Editing a nanobody against a bacterial TfoX family protein

The starting design was a nanobody of 114 residues: DVQLQESGGGLVQAGGSLRLSCAASGSISSMIQVGWWRQAPGKEREFVARITRSGRIYLADSVKGRFTISIDSAENTLALQMNRLKPEDTAVYYCFALEVGEYWGQGTQVTVSS

Its target was a bacterial TfoX family protein: MPAKSGFSKADPGAPAFFDDLVPEGAGIAVKPMFGHRGAFVNGTMFMGVFGDRVLVRLAEADRPKLLAEEGATHFEPMPGRRMGEYVLLPLDWIDDPSQAQPWVTRALAYARTVPPKKKPAPKTKAAPKKAPPKKKTKK

Computed backbone of the complex, before any changes:
């Protein structure tokens, strides 16, 4: 007779929180990551969804400041493998993403200090290439 | 792929209004975010406004209280209502969509005379 139907409603959760927080900027892309999605700048992840949480990658000086917030924790995706640069945002910030915005800004700034991993570069510039194919005109 | 096309730019006197539109080939309401950026001569492109998939709206401080961003899901268009325009709002305005990758329109010029 009594069911748990009143307690287990759908939760917009971490993916919606992430979507609200992705910043605008040159070189920002969202890619699949950990079965969900992550935000990258120039090939470097700075924010992501893992399980029911959102994480950010921070410079060393910023990590203790975020970790001082109630509910923020280190990121440990597997037992014995703590990722020192990553911090999980407090879960209750889902109800007020404005608290997370400064940390996303810092994460983006930190990621921009990392050199791009992949850069398309011309291999040869000594000789001119053939002209592109001409457009065809029909009657 | 998402194709975007802006319209509604033009010349307007200071204090006037313009409404920009952006038509898209994909469903705007399903994008992670959609919004507007602008670029004035000699300046870097700057954020103006965006709407997230959940409906949360962000506006740049310089346009709060003057600009309104909205989606018309039936017409699949994104709009930017610009009121109380200032000469400092003169720029090329770009629509963008965030999904897997970024998608940008070609821009529409807005010029505000003093």
């Amino acid at each position: 007779m009594p069911a748990k139907s009143g307690f287990s409603k759908a939760d917009p959760g971490a993916p919606a929180f992430f979507d609200d927080l992705v910043p605008e900027g040159a070189g920002i892309a969202v890619k699949p990551m950990f079965g969900h999605r992550g935000a990258f700048v120039n090939g470097t992840m700075f924010m992501g969804v893992f399980g029911d949480r959102v994480l950010v990658r921070l410079a060393e000086a910023d990590r203790p400041k975020l970790l001082a917030e109630e509910g923020a924790t280190h990121f440990e995706p597997m037992p014995g493998r703590r990722m020192g640069e990553y911090v999980l945002l407090p879960l209750d910030w889902i109800d007020d993403p404005s608290q997370a915005q400064p940390w996303v800004t810092r994460a983006l700034a930190y990621a921009r200090t990392v050199p791009p991993k992949k850069k398309p570069a011309p291999k040869t510039k000594a000789a001119p290439k053939k002209a592109p194919p001409k457009k065809k005109t029909k009657k | 792929d998402v194709q975007l096309q802006e319209s509604g730019g033009g010349l307007v006197q200071a204090g006037g209004s313009l409404r920009l539109s952006c038509a898209a080939s994909g469903s705007i309401s399903s994008m992670i975010q959609v919004g507007w950026w602008r670029q004035a001569p000699g300046k870097e492109r700057e954020f103006v406004a965006r709407i997230t998939r959940s409906g949360r709206i962000y506006l740049a401080d310089s346009v709060k209280g003057r600009f309104t961003i909205s989606i018309d899901s039936a017409e699949n268009t994104l709009a930017l209502q610009m009121n109380r325009l200032k000469p400092e709002d003169t720029a090329v305005y770009y629509c963008f969509a965030l999904e897997v990758g970024e998608y940008w329109g070609q821009g529409t010029q807005v010029t505000v005379s003093s």

Every structure and binding effect described here was computed, not measured. Numbering is sequential along each chain and follows no antibody scheme.

The binder's CDR2 sat against an acidic helical stretch. Its R53 formed a salt bridge with target D19, its T52, S54 and Y58 hydrogen-bonded to target D20, and its R56 lay alongside. In the framework, W37 joined CDR2's R50 and CDR3's F96 around target E24. In CDR1, Q33 hydrogen-bonded to the target backbone, while I32 joined CDR3's L98 against target V30.

1. The first round tried E102R in CDR3, where the glutamate had grazed target G25 and I28. Bearing this edit, the binder was predicted to bind far less strongly than the starting design. No reliable pose emerged, and such faint contacts did not explain the cost of reversing the charge.

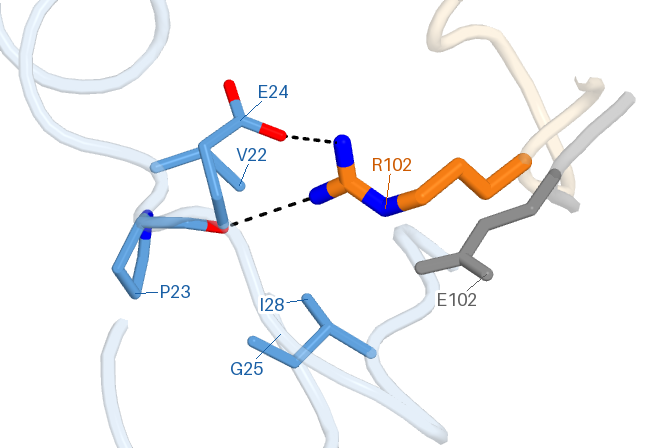
E102R near target G25 and I28, with the old side chain gray, the new one orange and target residues blue. Each close-up shows one of several predicted models, with close polar atoms joined by dashes; some don't hold up in repeat predictions, and the text doesn't count them.

2. R53H+S54Q changed the CDR2 residues that salt-bridged to target D19 and hydrogen-bonded to target D20. As a variant of the starting design, it was a far weaker predicted binder. It could not be placed with confidence. Disturbing these polar bonds probably outweighed any relief of repulsion between binder R53 and target R37, though neither edit was tried alone.

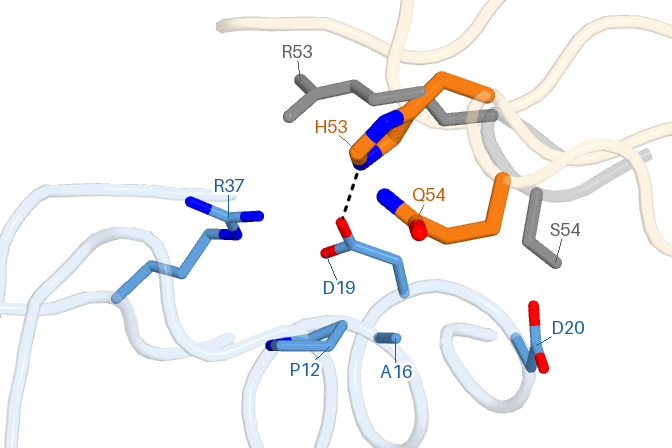
R53H+S54Q with target D19, D20 and R37.

3. R56Y replaced a CDR2 arginine resting against target D20 and P97. With it in place, predicted binding was stronger than for the starting design, and the edit was kept. The tyrosine retained both neighbours, and the pose shifted so that binder Y58 touched and hydrogen-bonded to target Q101. A ring may have suited the proline surface while seating Y58 better.

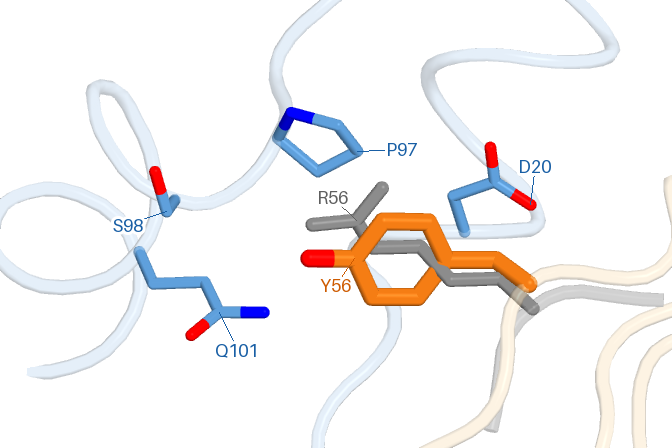
R56Y with target D20, P97 and Q101.

4. Y58N changed the CDR2 tyrosine bonded to target Q101 and the D20 backbone. Given this edit, the variant was expected to fall short of the best design so far. The asparagine made no lasting contact, probably for lack of reach. In the shifted pose, binder W37 met target G25 and binder R50 bonded to the backbone of target V22, apparently without compensating.

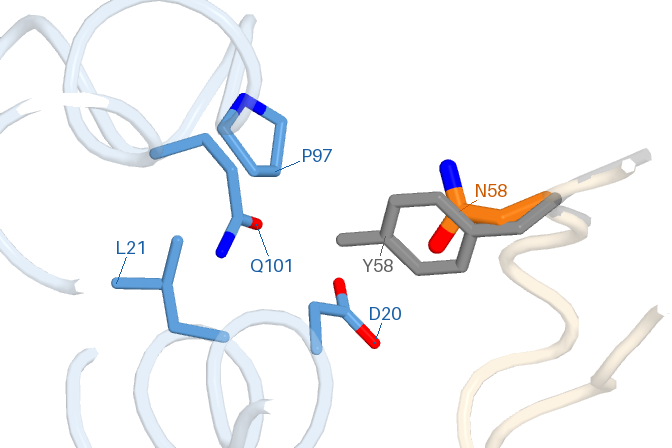
Y58N with target D20, L21 and Q101.

5. T52S+G101E altered a CDR2 threonine bonded to target D20 and a CDR3 glycine brushing target V30. Adding the pair made predicted binding much weaker. The serine kept its bond and the glutamate skimmed target I28. The binder moved, gaining a backbone bond from its V100 to target V30 but losing its Y58 hydrogen bonds. That loss may have contributed, though either edit could have caused it.

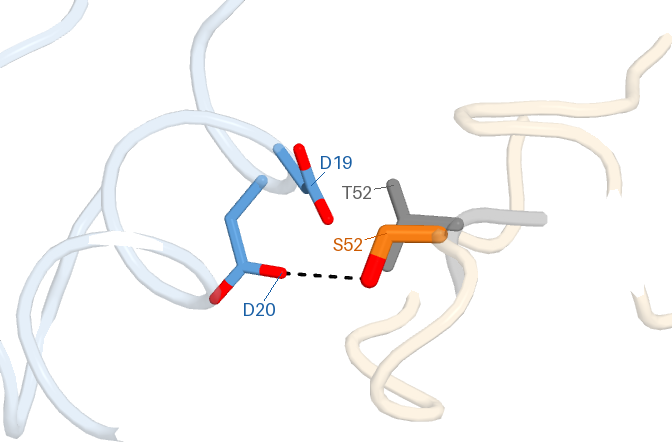
T52S with target D19 and D20.

6. Y56I+L98I changed the CDR2 ring lying on target D20 and P97 and the CDR3 leucine lying on target V22 and V30. With both in place, the target was engaged about as well in the model as by the best design so far, and neither was kept. Binder I56 touched only D20, and I98 scarcely reached the valines. Binder R50 lost its salt bridge to target E24, while binder V100 settled against target P32, perhaps offsetting the losses.

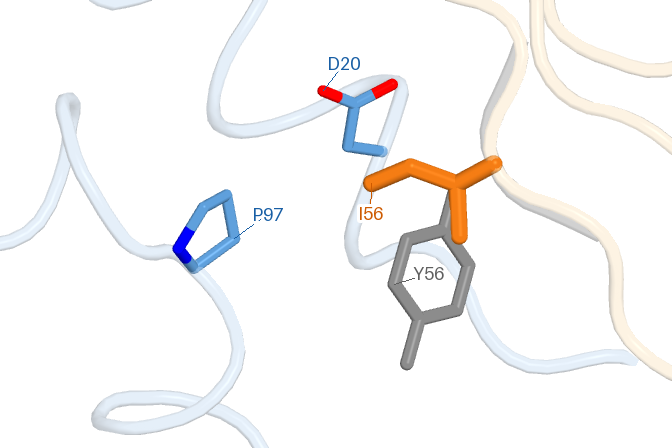
Y56I with target D20 and P97.

7. L98F enlarged the binder leucine that sat against target V22 and V30. Bearing this edit, the binder was predicted to bind far less strongly than the best design so far. No dependable pose was found. The rigid ring was plausibly too bulky for the space beside the valines.

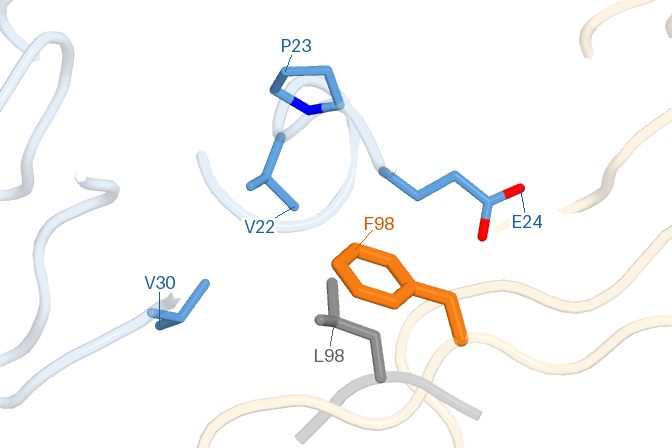
L98F with target V22 and V30.

8. Y58F+L98F paired that same replacement with removal of the hydroxyl from the tyrosine bonded to target D20 and Q101. As a variant of the best design so far, it was a far weaker predicted binder. Its placement was uncertain. Since L98F alone had been enough for a large drop, the round said little about the hydroxyl.

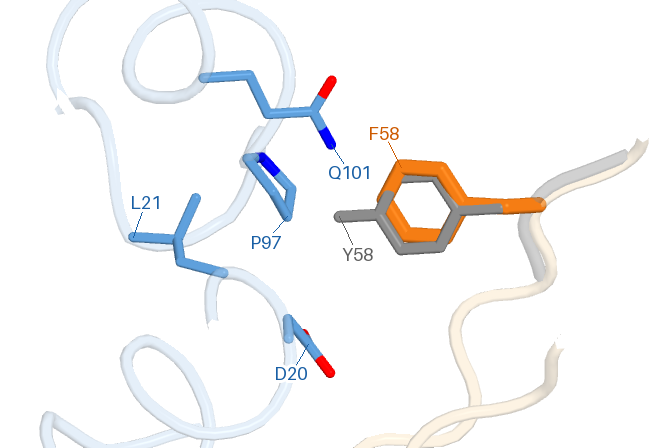
Y58F with target D20, L21 and Q101.

9. I32T+R50H replaced the CDR1 isoleucine against target D19 and V30 and the CDR2 arginine salt-bridged to target E24. With these in place, computed binding was far weaker than for the best design so far. The model gave no trustworthy arrangement. Lost nonpolar surface, lost charge pairing or both could have been responsible.

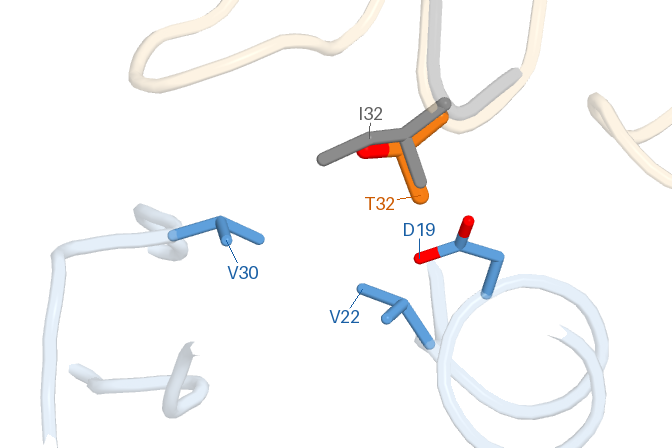
I32T with target D19, V22 and V30.

10. Y56R+Y58F changed the CDR2 tyrosines, the first lying on target D20 and P97, the second bonded to D20 and Q101. Given these edits, the variant was expected to fall short of the best design so far. Binder R56 salt-bridged to target D20 and bonded to the I94 backbone, while binder F58 only leaned on D20. The shifted binder also bonded to the target backbone through its R50, V100 and E102. These gains apparently did not replace what the tyrosines had supplied.

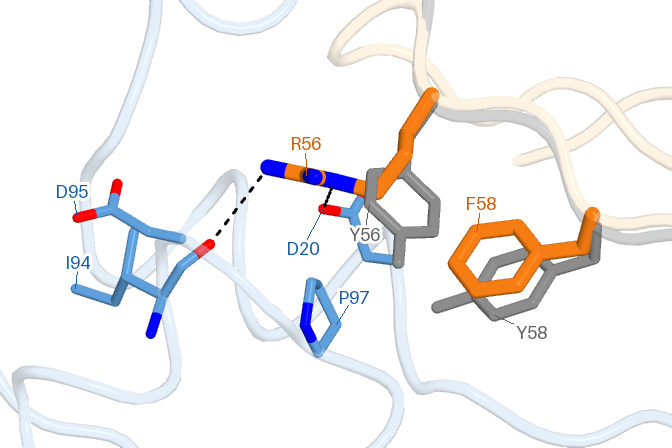
Y56R+Y58F with target D20, I94 and P97.

11. V100Y replaced a CDR3 valine that only just reached target V30. Adding it made predicted binding tighter, and it was carried forward with R56Y. The tyrosine spread across target V30, K31, P32 and R37, and in the adjusted pose binder R50 bonded to the backbone of target V22. The ring likely helped by covering surface beyond the valine's reach, since even lysine and arginine offer nonpolar stems.

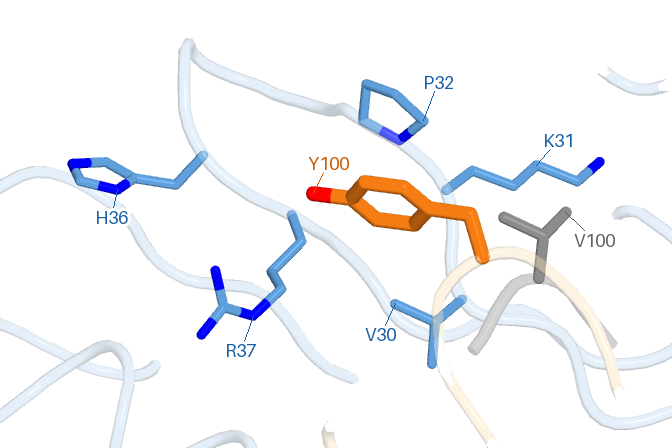
V100Y with target V30, K31, P32 and R37.

12. Y58L put leucine in place of the tyrosine bonded to target Q101 and the D20 backbone. With it in place, the target was engaged far worse in the model than by the best design so far. The leucine found no stable partner. As the pose moved, binder F47 and R50 stopped resting on target E24, and binder Y56 lost a hydrogen bond to target Q101, suggesting that the damage spread beyond the edited site.

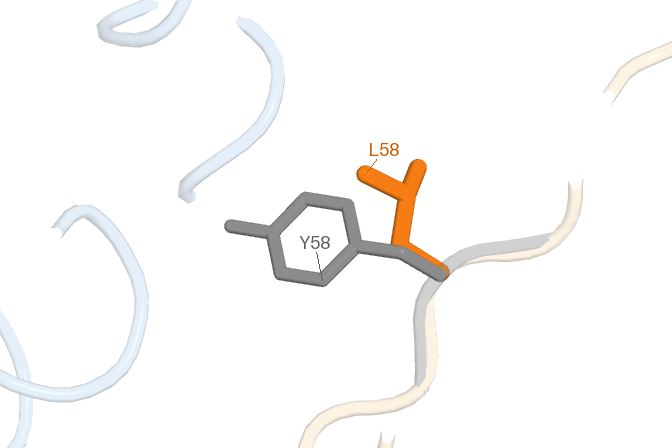
Y58L, with no target residue near enough to draw.

13. F96R+E99D changed two CDR3 residues: the phenylalanine, by now without persistent target contact, and a glutamate that grazed target V30. Bearing these edits, the binder was predicted to bind more strongly, and it became the best design so far. The arginine made no regular contact either, and the aspartate still only grazed V30. The contacts did not explain the gain, and neither edit could be credited alone.

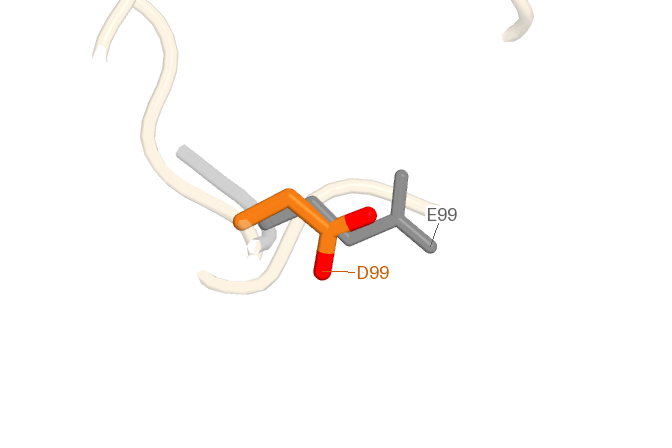
E99D, with no target residue near enough to draw.

14. Y100W enlarged the CDR3 ring covering target V30, K31, P32 and R37. As a variant of the best design so far, it was a weaker predicted binder. Tryptophan covered the same residues, but the pose shifted and binder R50 lost its bond to the backbone of target V22. The extra bulk may have displaced the binder without reaching anything new.

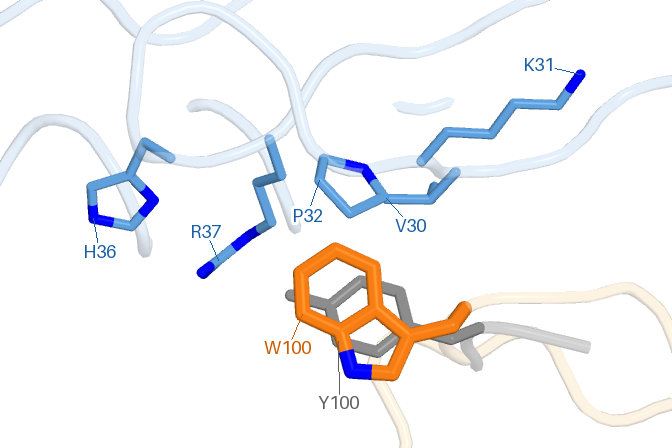
Y100W with target V30, K31, P32 and R37.

15. Y58L was tried again, now alongside R96 and D99 in the binder, replacing the tyrosine still bonded to target D20 and Q101. With it in place, predicted binding was about the same as for the best design so far, and it was not kept. The leucine again lacked a lasting contact. Binder R50 gained a bond to the backbone of target D20, but it had done so in round 12 too, so that did not explain the tolerance. The CDR3 edits may have reduced the reliance on Y58.

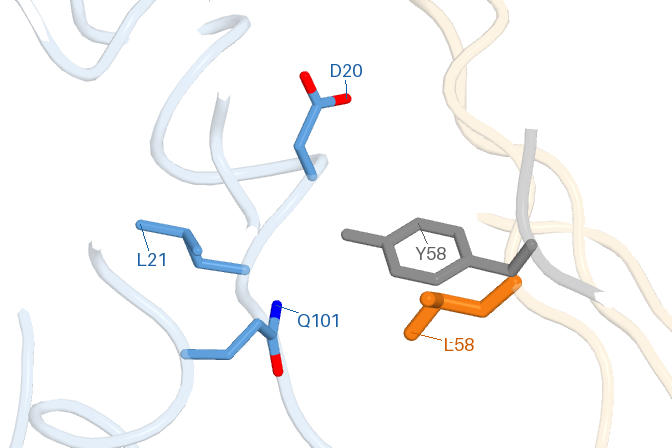
Y58L with target D20, L21 and Q101.

16. Q33N shortened the CDR1 glutamine that hydrogen-bonded to the backbone of target D19 and V22. Adding it made predicted binding weaker than for the best design so far. The pose shifted and the asparagine held no consistent contact, probably because its amide sat one carbon short of the backbone.

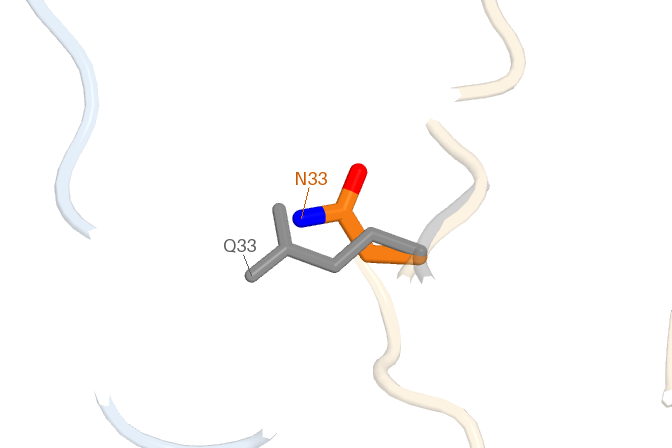
Q33N, with no target residue near enough to draw.

The best design overall came from round 13 and carried R56Y+F96R+E99D+V100Y. It was predicted to bind far better than the start, with a confidently modelled interface.

Its sequence was: DVQLQESGGGLVQAGGSLRLSCAASGSISSMIQVGWWRQAPGKEREFVARITRSGYIYLADSVKGRFTISIDSAENTLALQMNRLKPEDTAVYYCRALDYGEYWGQGTQVTVSS

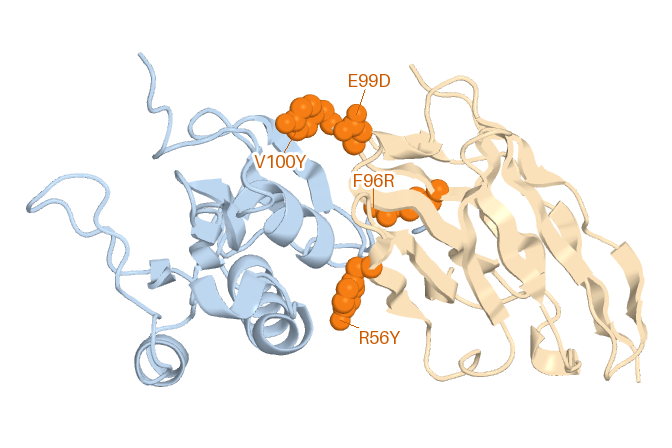
The final complex, with the target pale blue, the binder pale orange and side chains that differ from the start as orange spheres.

The predictions favored a binder that met the target's acidic D19, D20 and E24 with positive charges and hydrogen bonds: arginines at binder positions 50 and 53 and small hydroxyl side chains at 52 and 54, although these were edited only in pairs. Binder Q33 supplied the reach to the target backbone, and framework W37 and F47 lay against target E24. Around target V22 and V30, the favored design kept aliphatic side chains, I32 and L98.

Tyrosine was favored at binder position 56, against target P97, and at 100, over target V30, K31, P32 and R37. It was also the safest choice at 58, facing target D20 and Q101, though leucine was tolerated once F96R+E99D was present. That pair was favored without a visible structural reason. The predictions argued against phenylalanine at binder position 98, tryptophan at 100, asparagine at 33 or 58, and arginine at 102.